Interviewer: The target is a DUF1858 domain-containing protein from a Nitrospirota bacterium: MLKKMKKEDINPDTKISALLQEHPELMDFFLSLGLCGCEYGHDPSLGWPLWRAAKEKNLQVKELIEEIKKRLP

The starting antibody Fv, numbered sequentially along each chain, is: VH: QVQLQESGPELVKPGASVKISCKASGYTFTTYSFSWVKQSNGKSLEWIGIIYNKDGDTNYNQKFKGKATLTVDQASSTAYMQLNSLTSEDSAVYYCVRGEIKGKKKEYWGQGTTLTVSS VL: DIVLTQSPSSIYASLGERVTLTCKASQDIYKRLNWFQQKPGKSPKTLIYRTSNLKDGVPSRFSGGGSGQDYSLTISSLEFEDIGIYYCLQYLLLPYTFGGGTRLEIK

Computed backbone of the complex, before any changes:
Amino acid sequence: MLKKMKKEDINPDTKISALLQEHPELMDFFLSLGLCGCEYGHDPSLGWPLWRAAKEKNLQVKELIEEIKKRLP
Amino acid sequence: QVQLQESGPELVKPGASVKISCKASGYTFTTYSFSWVKQSNGKSLEWIGIIYNKDGDTNYNQKFKGKATLTVDQASSTAYMQLNSLTSEDSAVYYCVRGEIKGKKKEYWGQGTTLTVSS
Amino acid sequence: DIVLTQSPSSIYASLGERVTLTCKASQDIYKRLNWFQQKPGKSPKTLIYRTSNLKDGVPSRFSGGGSGQDYSLTISSLEFEDIGIYYCLQYLLLPYTFGGGTRLEIK
């Protein structure tokens, strides 16, 4: 079964870890928002859905998704 | 200074379940994680999963889904890992690892719990 | 899963020698790599986080470096207390994965 995530499949319930599985180049973007906190492997945001990440950073999830899509081919 | 105390060695029969505890001392209000690591044959290390105290969120290595269940008791600063349907392949030393998420971002390892599953 | 390949599997070195351990990842891990030391009969202990950051209390003879897929841990002058097994761990992607370890012995 094909598991590749398409740009169009990205929605508020998509986990950051699933995005990074397919698109590890997004790591610097998430770091710039203070997400994933990837300094030593204990930051909870890697497992968060995008709606939770947006809430924690006082962003609209729709805007976060649009920024992610801009960085994908 | 944080210390982690894991529960003592376990000798169990195949098919049983076991619950390993990991108690942290010296903290009351920090945001933290507990992760669990399996060490087989005194060398091979595998990451089992992680649980966060704030919301009880978990991330599991898919290999251990159904095998391991992680919980945390915030009041006692104790993490638990339940291992189900034990086989000889589950015999290993199990470590808990506590990470501080805010503040100093320190990481602490427990002393390990030896699990022996014997027929 | 991201595979970490540690080499060599064993090192035999003299006191005072410079020792370098390597950890190669199956893909770019953007420096999300930690190093651990396990002395005989003890639990693992974190030495270095995020490639090159020395954890408090770790002797300055330890250093780490690398980028992309290629990472290293260096002991500038080997001491007897450095005997043990050294592991790398990637934490870029779930599941987190460890290398197979490098055993360090003194001749």
């Amino acid at each position: 079964m094909l598991k590749k995530m398409k740009k169009e499949d990205i929605n508020p319930d998509t986990k950051i870890s699933a995005l990074l599985q397919e698109h590890p180049e997004l790591m610097d973007f998430f770091l710039s928002l203070g997400l994933c906190g990837c300094e030593y492997g204990h930051d909870p945001s890697l497992g968060w859905p995008l709606w939770r990440a947006a809430k924690e950073k006082n962003l609209q999830v729709k805007e976060l998704i649009e920024e992610i899509k801009k960085r994908l081919p | 200074q944080v210390q982690l105390q894991e529960s003592g060695p376990e000798l169990v029969k195949p098919g049983a379940s076991v619950k390993i505890s990991c108690k942290a001392s010296g903290y009351t209000f920090t945001t933290y994680s507990f992760s669990w690591v399996k060490q087989s044959n005194g060398k091979s290390l595998e990451w089992i999963g992680i649980i966060y105290n704030k919301d009880g969120d978990t991330n599991y290595n898919q290999k251990f889904k159904g095998k391991a269940t992680l919980t945390v008791d915030q009041a006692s600063s104790t993490a638990y890992m339940q291992l189900n349907s034990l086989t000889s392949e589950d015999s290993a030393v199990y470590y808990c690892v506590r990470g501080e998420i805010k503040g100093k971002k320190k990481e602490y390892w427990g002393q390990g719990t030896t699990l022996t599953v014997s027929s | 899963d991201i595979v970490l390949t540690q080499s060599p599997s064993s090192i035999y070195a003299s006191l005072g020698e410079r020792v370098t351990l390597t950890c190669k990842a199956s893909q770019d891990i953007y420096k999300r790599l930690n190093w651990f030391q396990q002395k005989p009969g003890k639990s693992p202990k974190t030495l270095i986080y995020r490639t090159s950051n020395l954890k408090d209390g770790v002797p300055s003879r330890f250093s780490g470096g690398g980028s992309g897929q290629d990472y290293s841990l260096t002991i500038s002058s080997l001491e007897f207390e450095d005997i043990g097994i050294y592991y790398c761990l990637q934490y870029l992607l779930l599941p987190y994965t460890f290398g197979g370890g490098t055993r360090l012995e003194i001749k």

Designer: Every structure and binding outcome here is computed rather than measured.

Interviewer: What does VH p.Ser35Thr + VH p.Ile50Val + VH p.Glu107Thr + VL p.Leu92Ser do?

Designer: Ser35 and Ile50 graze the target's His42, Glu107 hydrogen-bonds to it, and Leu92 rests on target Met27. Predicted binding is reduced, with no reliable pose. Shortening both a polar and a hydrophobic contact may contribute.

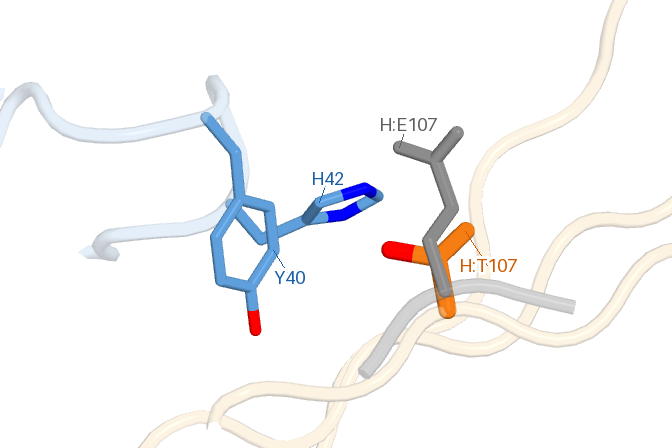
VH p.Glu107Thr, overlaid on the earlier pose near target Tyr40 and His42, with the old side chain gray, the new orange and target residues blue. Only one of the repeated predictions is pictured each time, with dashes for its possible hydrogen bonds; some don't hold up in repeat predictions, and the text doesn't count them.

Interviewer: And VH p.Asp55Phe + VL p.Tyr49Arg + VL p.Leu93Phe + VL p.Tyr96Ile?

Designer: On the target, Asp55 pairs with Arg52, Tyr49 covers Glu39 and Tyr40, Leu93 touches Leu20 and Gln21, and Tyr96 bonds to Gly41's backbone. Predicted binding is greatly reduced and the pose uncertain. Phenylalanine and isoleucine cannot replace those polar bonds, which may matter.

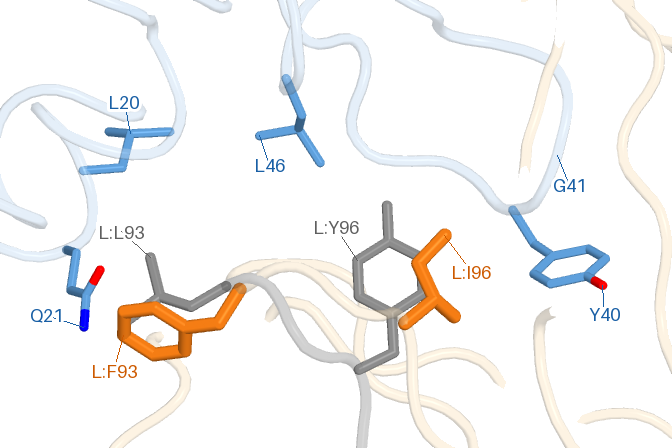
VL p.Leu93Phe + VL p.Tyr96Ile near target Leu20, Gln21, Gly41 and Leu46.

Interviewer: What about VH p.Gly99Asn + VL p.Tyr30Arg?

Designer: Gly99, in CDR-H3, skims target His42, while Tyr30, in CDR-L1, lies against target Pro24. This mutant has sharply reduced predicted binding. Without a dependable pose, contacts cannot explain why.

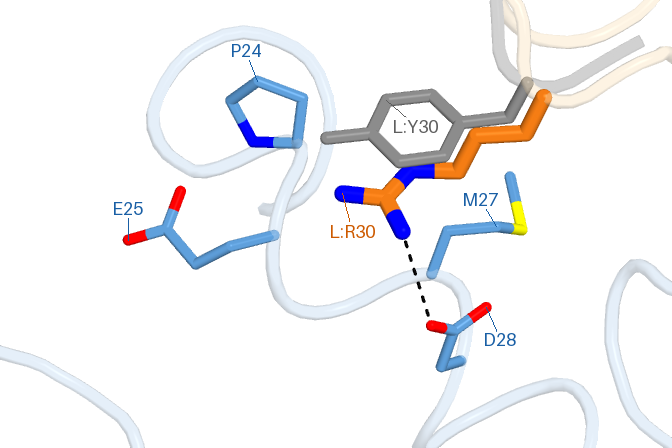
VL p.Tyr30Arg near target Pro24 and Asp28.

Interviewer: How does VH p.Glu100Asp + VH p.Lys105Phe + VH p.Glu107Met + VL p.Arg32Trp fare?

Designer: Glu100 has no stable contact, while Lys105, Glu107 and Arg32 meet the target's Tyr40, His42 and Leu31, respectively. Predicted binding is much reduced, and no clear pose emerges. Trading three charges for bulky hydrophobic groups may suit this partly acidic surface poorly.

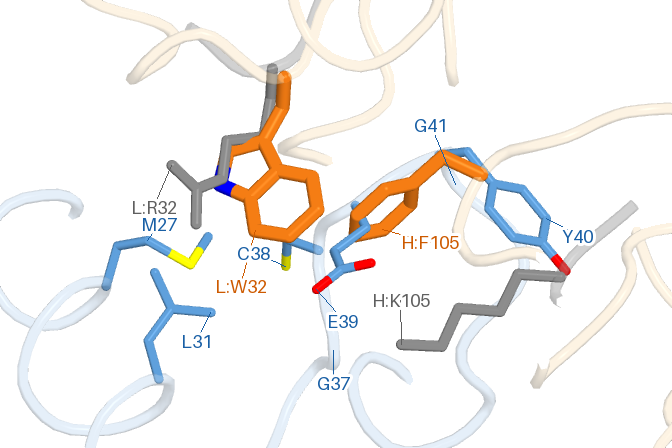
VH p.Lys105Phe + VL p.Arg32Trp, overlaid on the earlier pose near target Leu31, Glu39 and Tyr40.

Interviewer: What happens with VL p.Tyr30Arg + VL p.Leu92Met?

Designer: Tyr30 touches target Pro24, and Leu92, in CDR-L3, touches target Met27. Predicted binding is improved, making this the incumbent. Arg30 keeps the Pro24 contact, bonds to its backbone and forms a salt bridge with target Asp28. Met92 spreads across target Leu20, Pro24 and Met27. Matched charge and flexible hydrophobic packing plausibly outweigh VH Tyr52's lost bond to target Asp43.

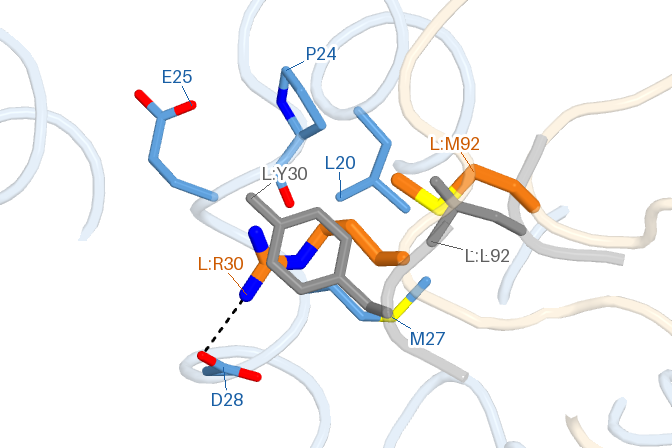
VL p.Tyr30Arg + VL p.Leu92Met near target Leu20, Pro24, Met27 and Asp28.

Interviewer: And VH p.Tyr32Asn + VH p.Lys105Pro + VL p.Arg30Tyr + VL p.Met92Leu?

Designer: Tyr32 has no steady partner, Lys105 lies on target Glu39 and Tyr40, and Arg30 and Met92 hold the contacts just gained. The result is greatly reduced predicted binding, without a trustworthy pose. Undoing both VL changes probably contributes.

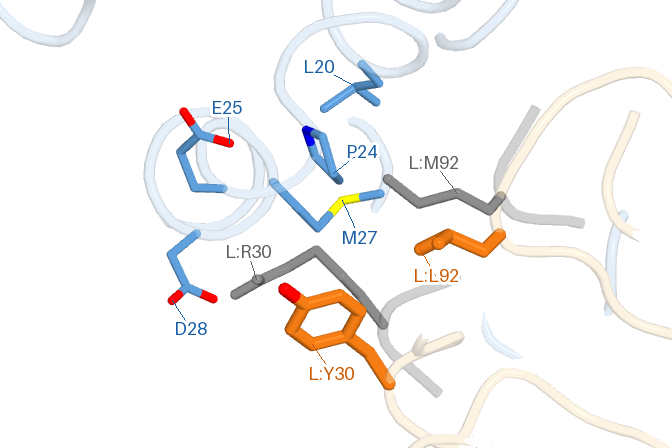
VL p.Arg30Tyr + VL p.Met92Leu near target Leu20, Pro24, Met27 and Asp28.

Interviewer: What about VL p.Asp28Met + VL p.Arg30Lys + VL p.Tyr49Trp + VL p.Met92Leu?

Designer: VL Asp28 makes no lasting contact, framework Tyr49 covers target Glu39 and Tyr40, and Arg30 and Met92 share target Pro24. Predicted binding is reduced. Trp49 keeps its partners and Lys30 keeps the salt bridge, but Lys30 and Leu92 both lose Pro24, and Leu92 also loses target Leu20. Preserving charge alone seems insufficient.

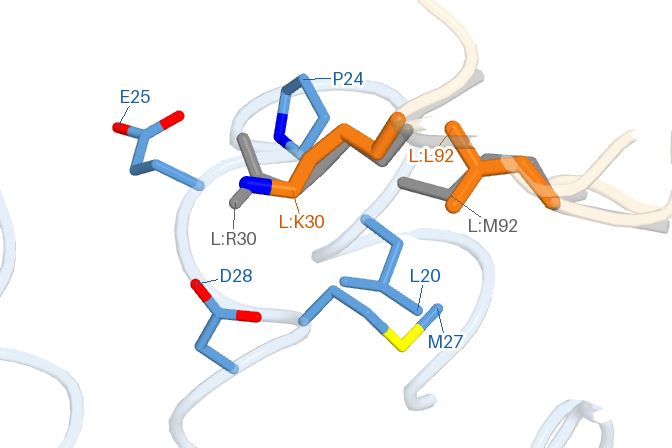
VL p.Arg30Lys + VL p.Met92Leu near target Leu20, Pro24, Met27 and Asp28.

Interviewer: How about VH p.Gly99Leu + VH p.Lys105Pro + VL p.Lys55Ala + VL p.Tyr96Phe?

Designer: On the target, Gly99 brushes His42, Lys105 contacts Glu39 and Tyr40, Lys55 brushes Tyr40, and Tyr96 touches Leu46 and bonds to Gly41's backbone. Predicted binding is strongly reduced, leaving the pose unresolved. Tyr96's missing hydroxyl is one suspect.

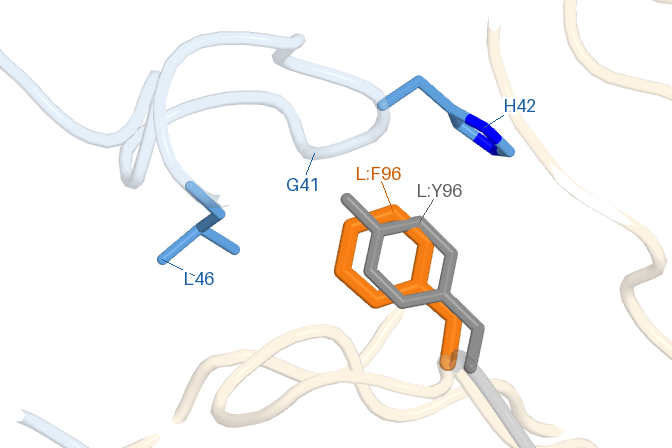
VL p.Tyr96Phe near target Gly41, His42 and Leu46.

Interviewer: What comes of VH p.Tyr52Phe + VL p.Asn34Thr?

Designer: Tyr52, in CDR-H2, rests on target Asp43 and Pro44, and Asn34 bonds to target Tyr40's backbone. These modest changes leave predicted binding greatly reduced, with no convincing pose. The shorter threonine may miss that backbone, though neither change is isolated.

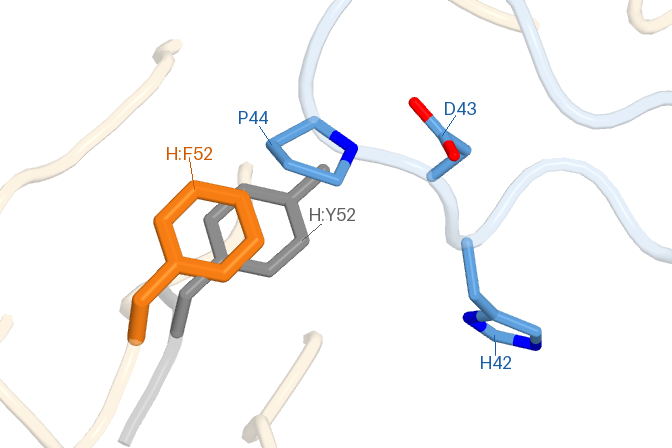
VH p.Tyr52Phe, overlaid on the earlier pose near target His42, Asp43 and Pro44.

Interviewer: And VH p.Gly99Leu + VH p.Lys105Pro + VH p.Lys106Ser + VL p.Arg30Tyr?

Designer: Gly99 grazes target His42, Lys105 and more faintly Lys106 meet target Tyr40, and Arg30 pairs with target Asp28. Predicted binding is reduced. Leu99 gains packing on Tyr40 and His42, Pro105 retains only Tyr40, and Ser106 has no steady contact. Tyr30 keeps only target Pro24, so the lost salt bridge is a likely cost.

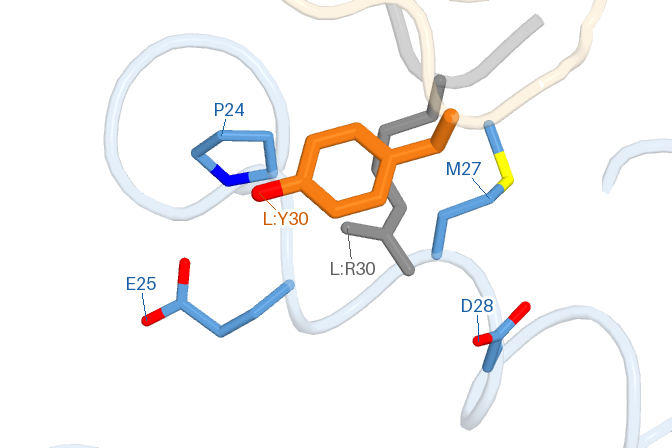
VL p.Arg30Tyr near target Pro24 and Asp28.

Interviewer: What does VL p.Tyr49Val + VL p.Met92Tyr give?

Designer: Tyr49 spans target Glu39 and Tyr40, and Met92 spans target Leu20, Pro24 and Met27. The mutant shows reduced predicted binding. Val49 keeps only Tyr40, Tyr92 keeps only Met27, and VL Arg30 stops packing against Pro24. A rigid ring may follow this patch less well than methionine.

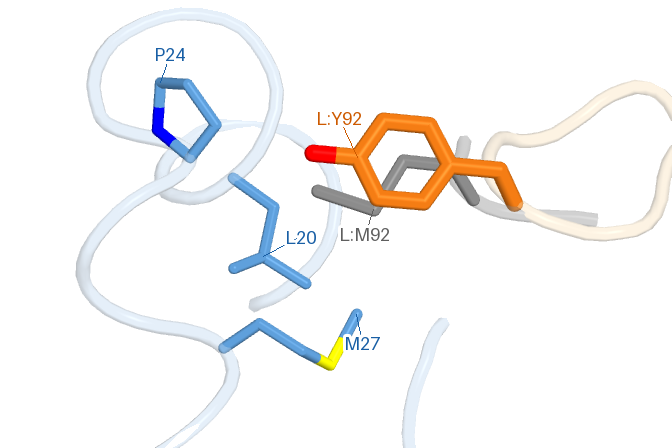
VL p.Met92Tyr near target Leu20, Pro24 and Met27.

Interviewer: How does VH p.Ser33Asn + VH p.Lys105Ile do?

Designer: Ser33, in CDR-H1, hydrogen-bonds to target His42. Lys105 touches target Glu39 and Tyr40, bonding to the latter through its own backbone. Predicted binding is reduced here. Asn33 bonds to His42's backbone instead, and Ile105 only packs against Tyr40. VL Arg30 also loses its bond to target Pro24, suggesting a wider shift.

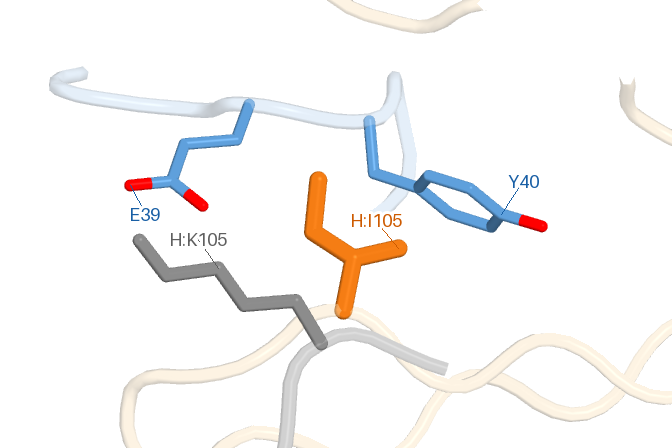
VH p.Lys105Ile near target Glu39 and Tyr40, with the old binder overlaid on the new pose.

Interviewer: What about VH p.Gly99Asn + VL p.Leu93Ile?

Designer: Gly99 scarcely reaches target His42, and Leu93 sits on target Leu20 and Gln21. Predicted binding is improved, so both changes enter the incumbent. Ile93 keeps the same partners. Asn99 touches target Tyr40 and bonds to His42, while VH Ser33 and Glu107 lose their bonds to it. VH Tyr52 gains a bond to His42's backbone, and VH Asp57 one to target Trp48. This rearrangement may help. Asn99 and VL Arg30 fare badly together earlier, so their context at VL 92 and 93 appears to matter.

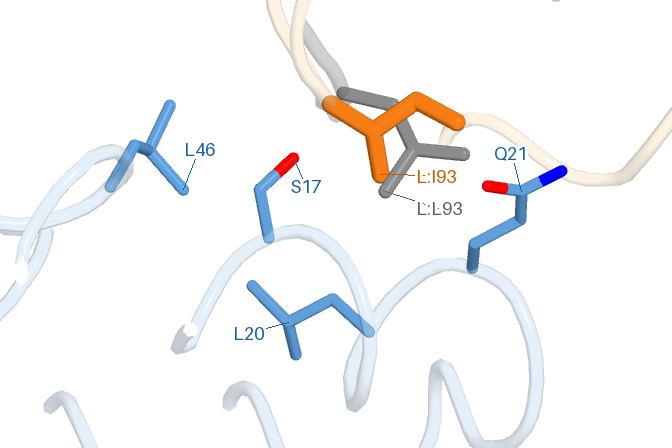
VL p.Leu93Ile near target Leu20 and Gln21.

Interviewer: And VH p.Thr58Ile + VH p.Lys105Pro + VH p.Lys106Tyr + VL p.Lys55Ala?

Designer: Lys105 now forms a salt bridge with target Glu39 and touches target Tyr40, which Lys106 grazes. Thr58 and Lys55 have no steady contacts. With improved predicted binding, this becomes the incumbent. Of the new residues, only Pro105 steadily touches the target, at Glu39. VH Asn99 loses its His42 bond, but VH Ser33 and Ser35 gain bonds to target Gly41's backbone and Tyr40. Proline may reshape CDR-H3 and reseat the target loop, though it also appears in three poorer mutants and cannot take sole credit.

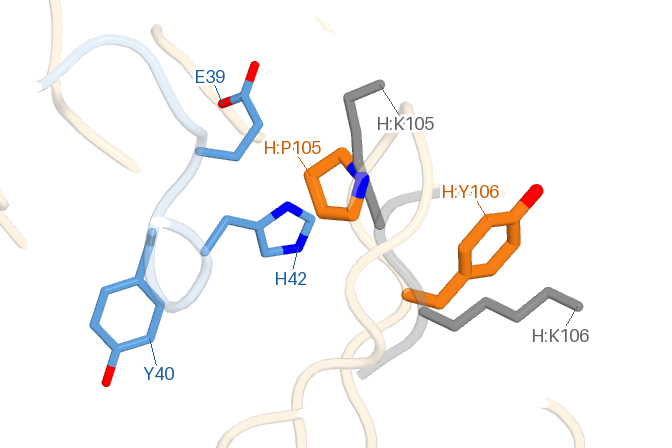
VH p.Lys105Pro + VH p.Lys106Tyr near target Glu39, Tyr40 and His42.

Interviewer: What happens with VH p.Tyr52Phe + VH p.Asp57His?

Designer: Tyr52 lines target Gly41 through Pro44 and bonds to Asp43's backbone. Asp57 touches Pro44 and pairs with target Arg52. Predicted binding is greatly reduced. Phe52 loses its hydrogen bond, and His57 trades the salt bridge for a bond to Pro44's backbone. The VH Ser33 and Ser35 bonds vanish too, so weaker polar anchoring is a likely cause.

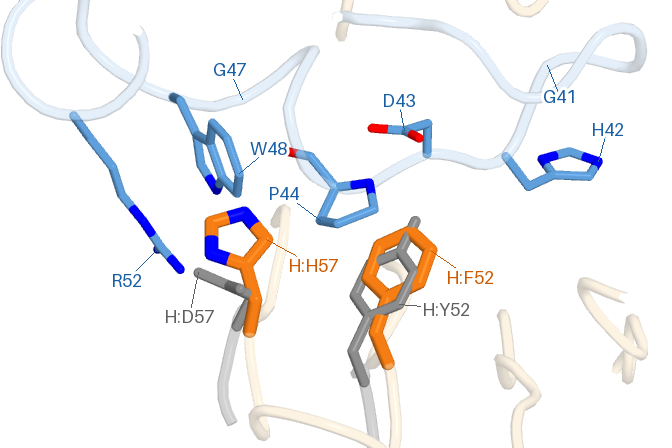
VH p.Tyr52Phe + VH p.Asp57His near target Asp43, Pro44 and Arg52.

Interviewer: And VH p.Tyr52Phe + VH p.Asp57Glu?

Designer: The same residues hold target Asp43's backbone and Arg52. Again, predicted binding is sharply reduced. Glu57 keeps the salt bridge and adds a bond to target Trp48, yet the bonds from position 52 and both serines disappear. That points toward Tyr52's hydroxyl, although it is never removed alone.

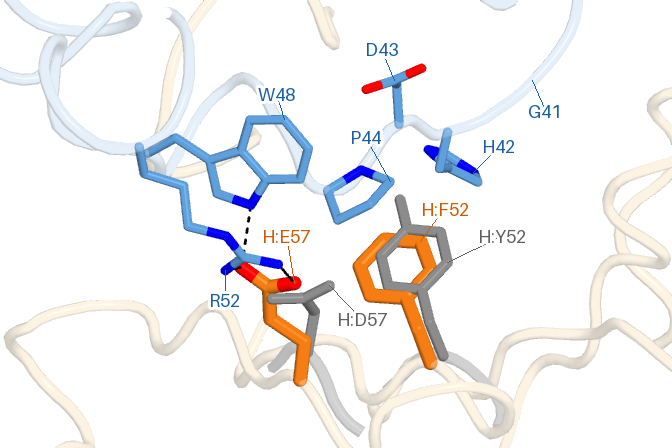
VH p.Tyr52Phe + VH p.Asp57Glu near target Asp43, Trp48 and Arg52.

Interviewer: Which design is best overall?

Designer: The incumbent, carrying VH p.Thr58Ile + VH p.Gly99Asn + VH p.Lys105Pro + VH p.Lys106Tyr + VL p.Tyr30Arg + VL p.Lys55Ala + VL p.Leu92Met + VL p.Leu93Ile. Its predicted binding is greatly improved over the start, and its modelled interface is confident.

Its sequence is: VH: QVQLQESGPELVKPGASVKISCKASGYTFTTYSFSWVKQSNGKSLEWIGIIYNKDGDINYNQKFKGKATLTVDQASSTAYMQLNSLTSEDSAVYYCVRNEIKGKPYEYWGQGTTLTVSS VL: DIVLTQSPSSIYASLGERVTLTCKASQDIRKRLNWFQQKPGKSPKTLIYRTSNLADGVPSRFSGGGSGQDYSLTISSLEFEDIGIYYCLQYMILPYTFGGGTRLEIK

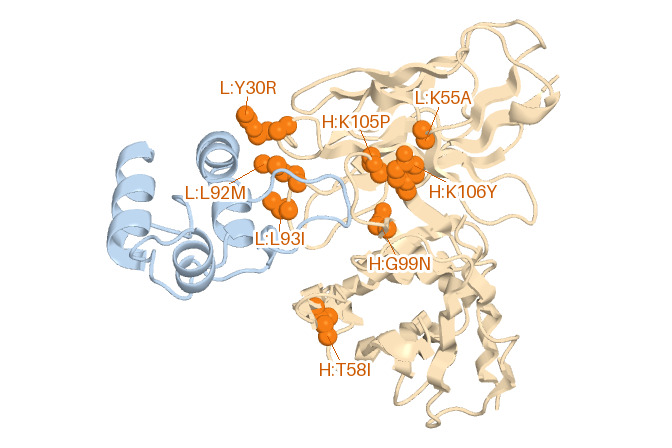
The final complex, with the target pale blue, the binder pale orange and side chains that differ from the start as orange spheres.

Interviewer: What does this target want from a binder?

Designer: Against the target's helical patch of Leu20, Gln21, Pro24 and Met27, the predictions favor flexible methionine at VL 92 and an aliphatic residue at VL 93. They favor positive charges facing its acids, with VL Arg30 at Asp28 and VL Arg50 at Glu39, and an acid at VH 57 facing its Arg52.

Along the target loop from Glu39 to Pro44, they favor tyrosines at VH 52 and at VL 49, 91 and 96, with small hydrogen-bonding serines at VH 33 and 35. They disfavor replacing VH Tyr52, VL Tyr96 or VL Arg30, and putting leucine or tyrosine back against the patch at VL 92. Because every mutant combines changes, these preferences remain inferences that depend on the surrounding residues.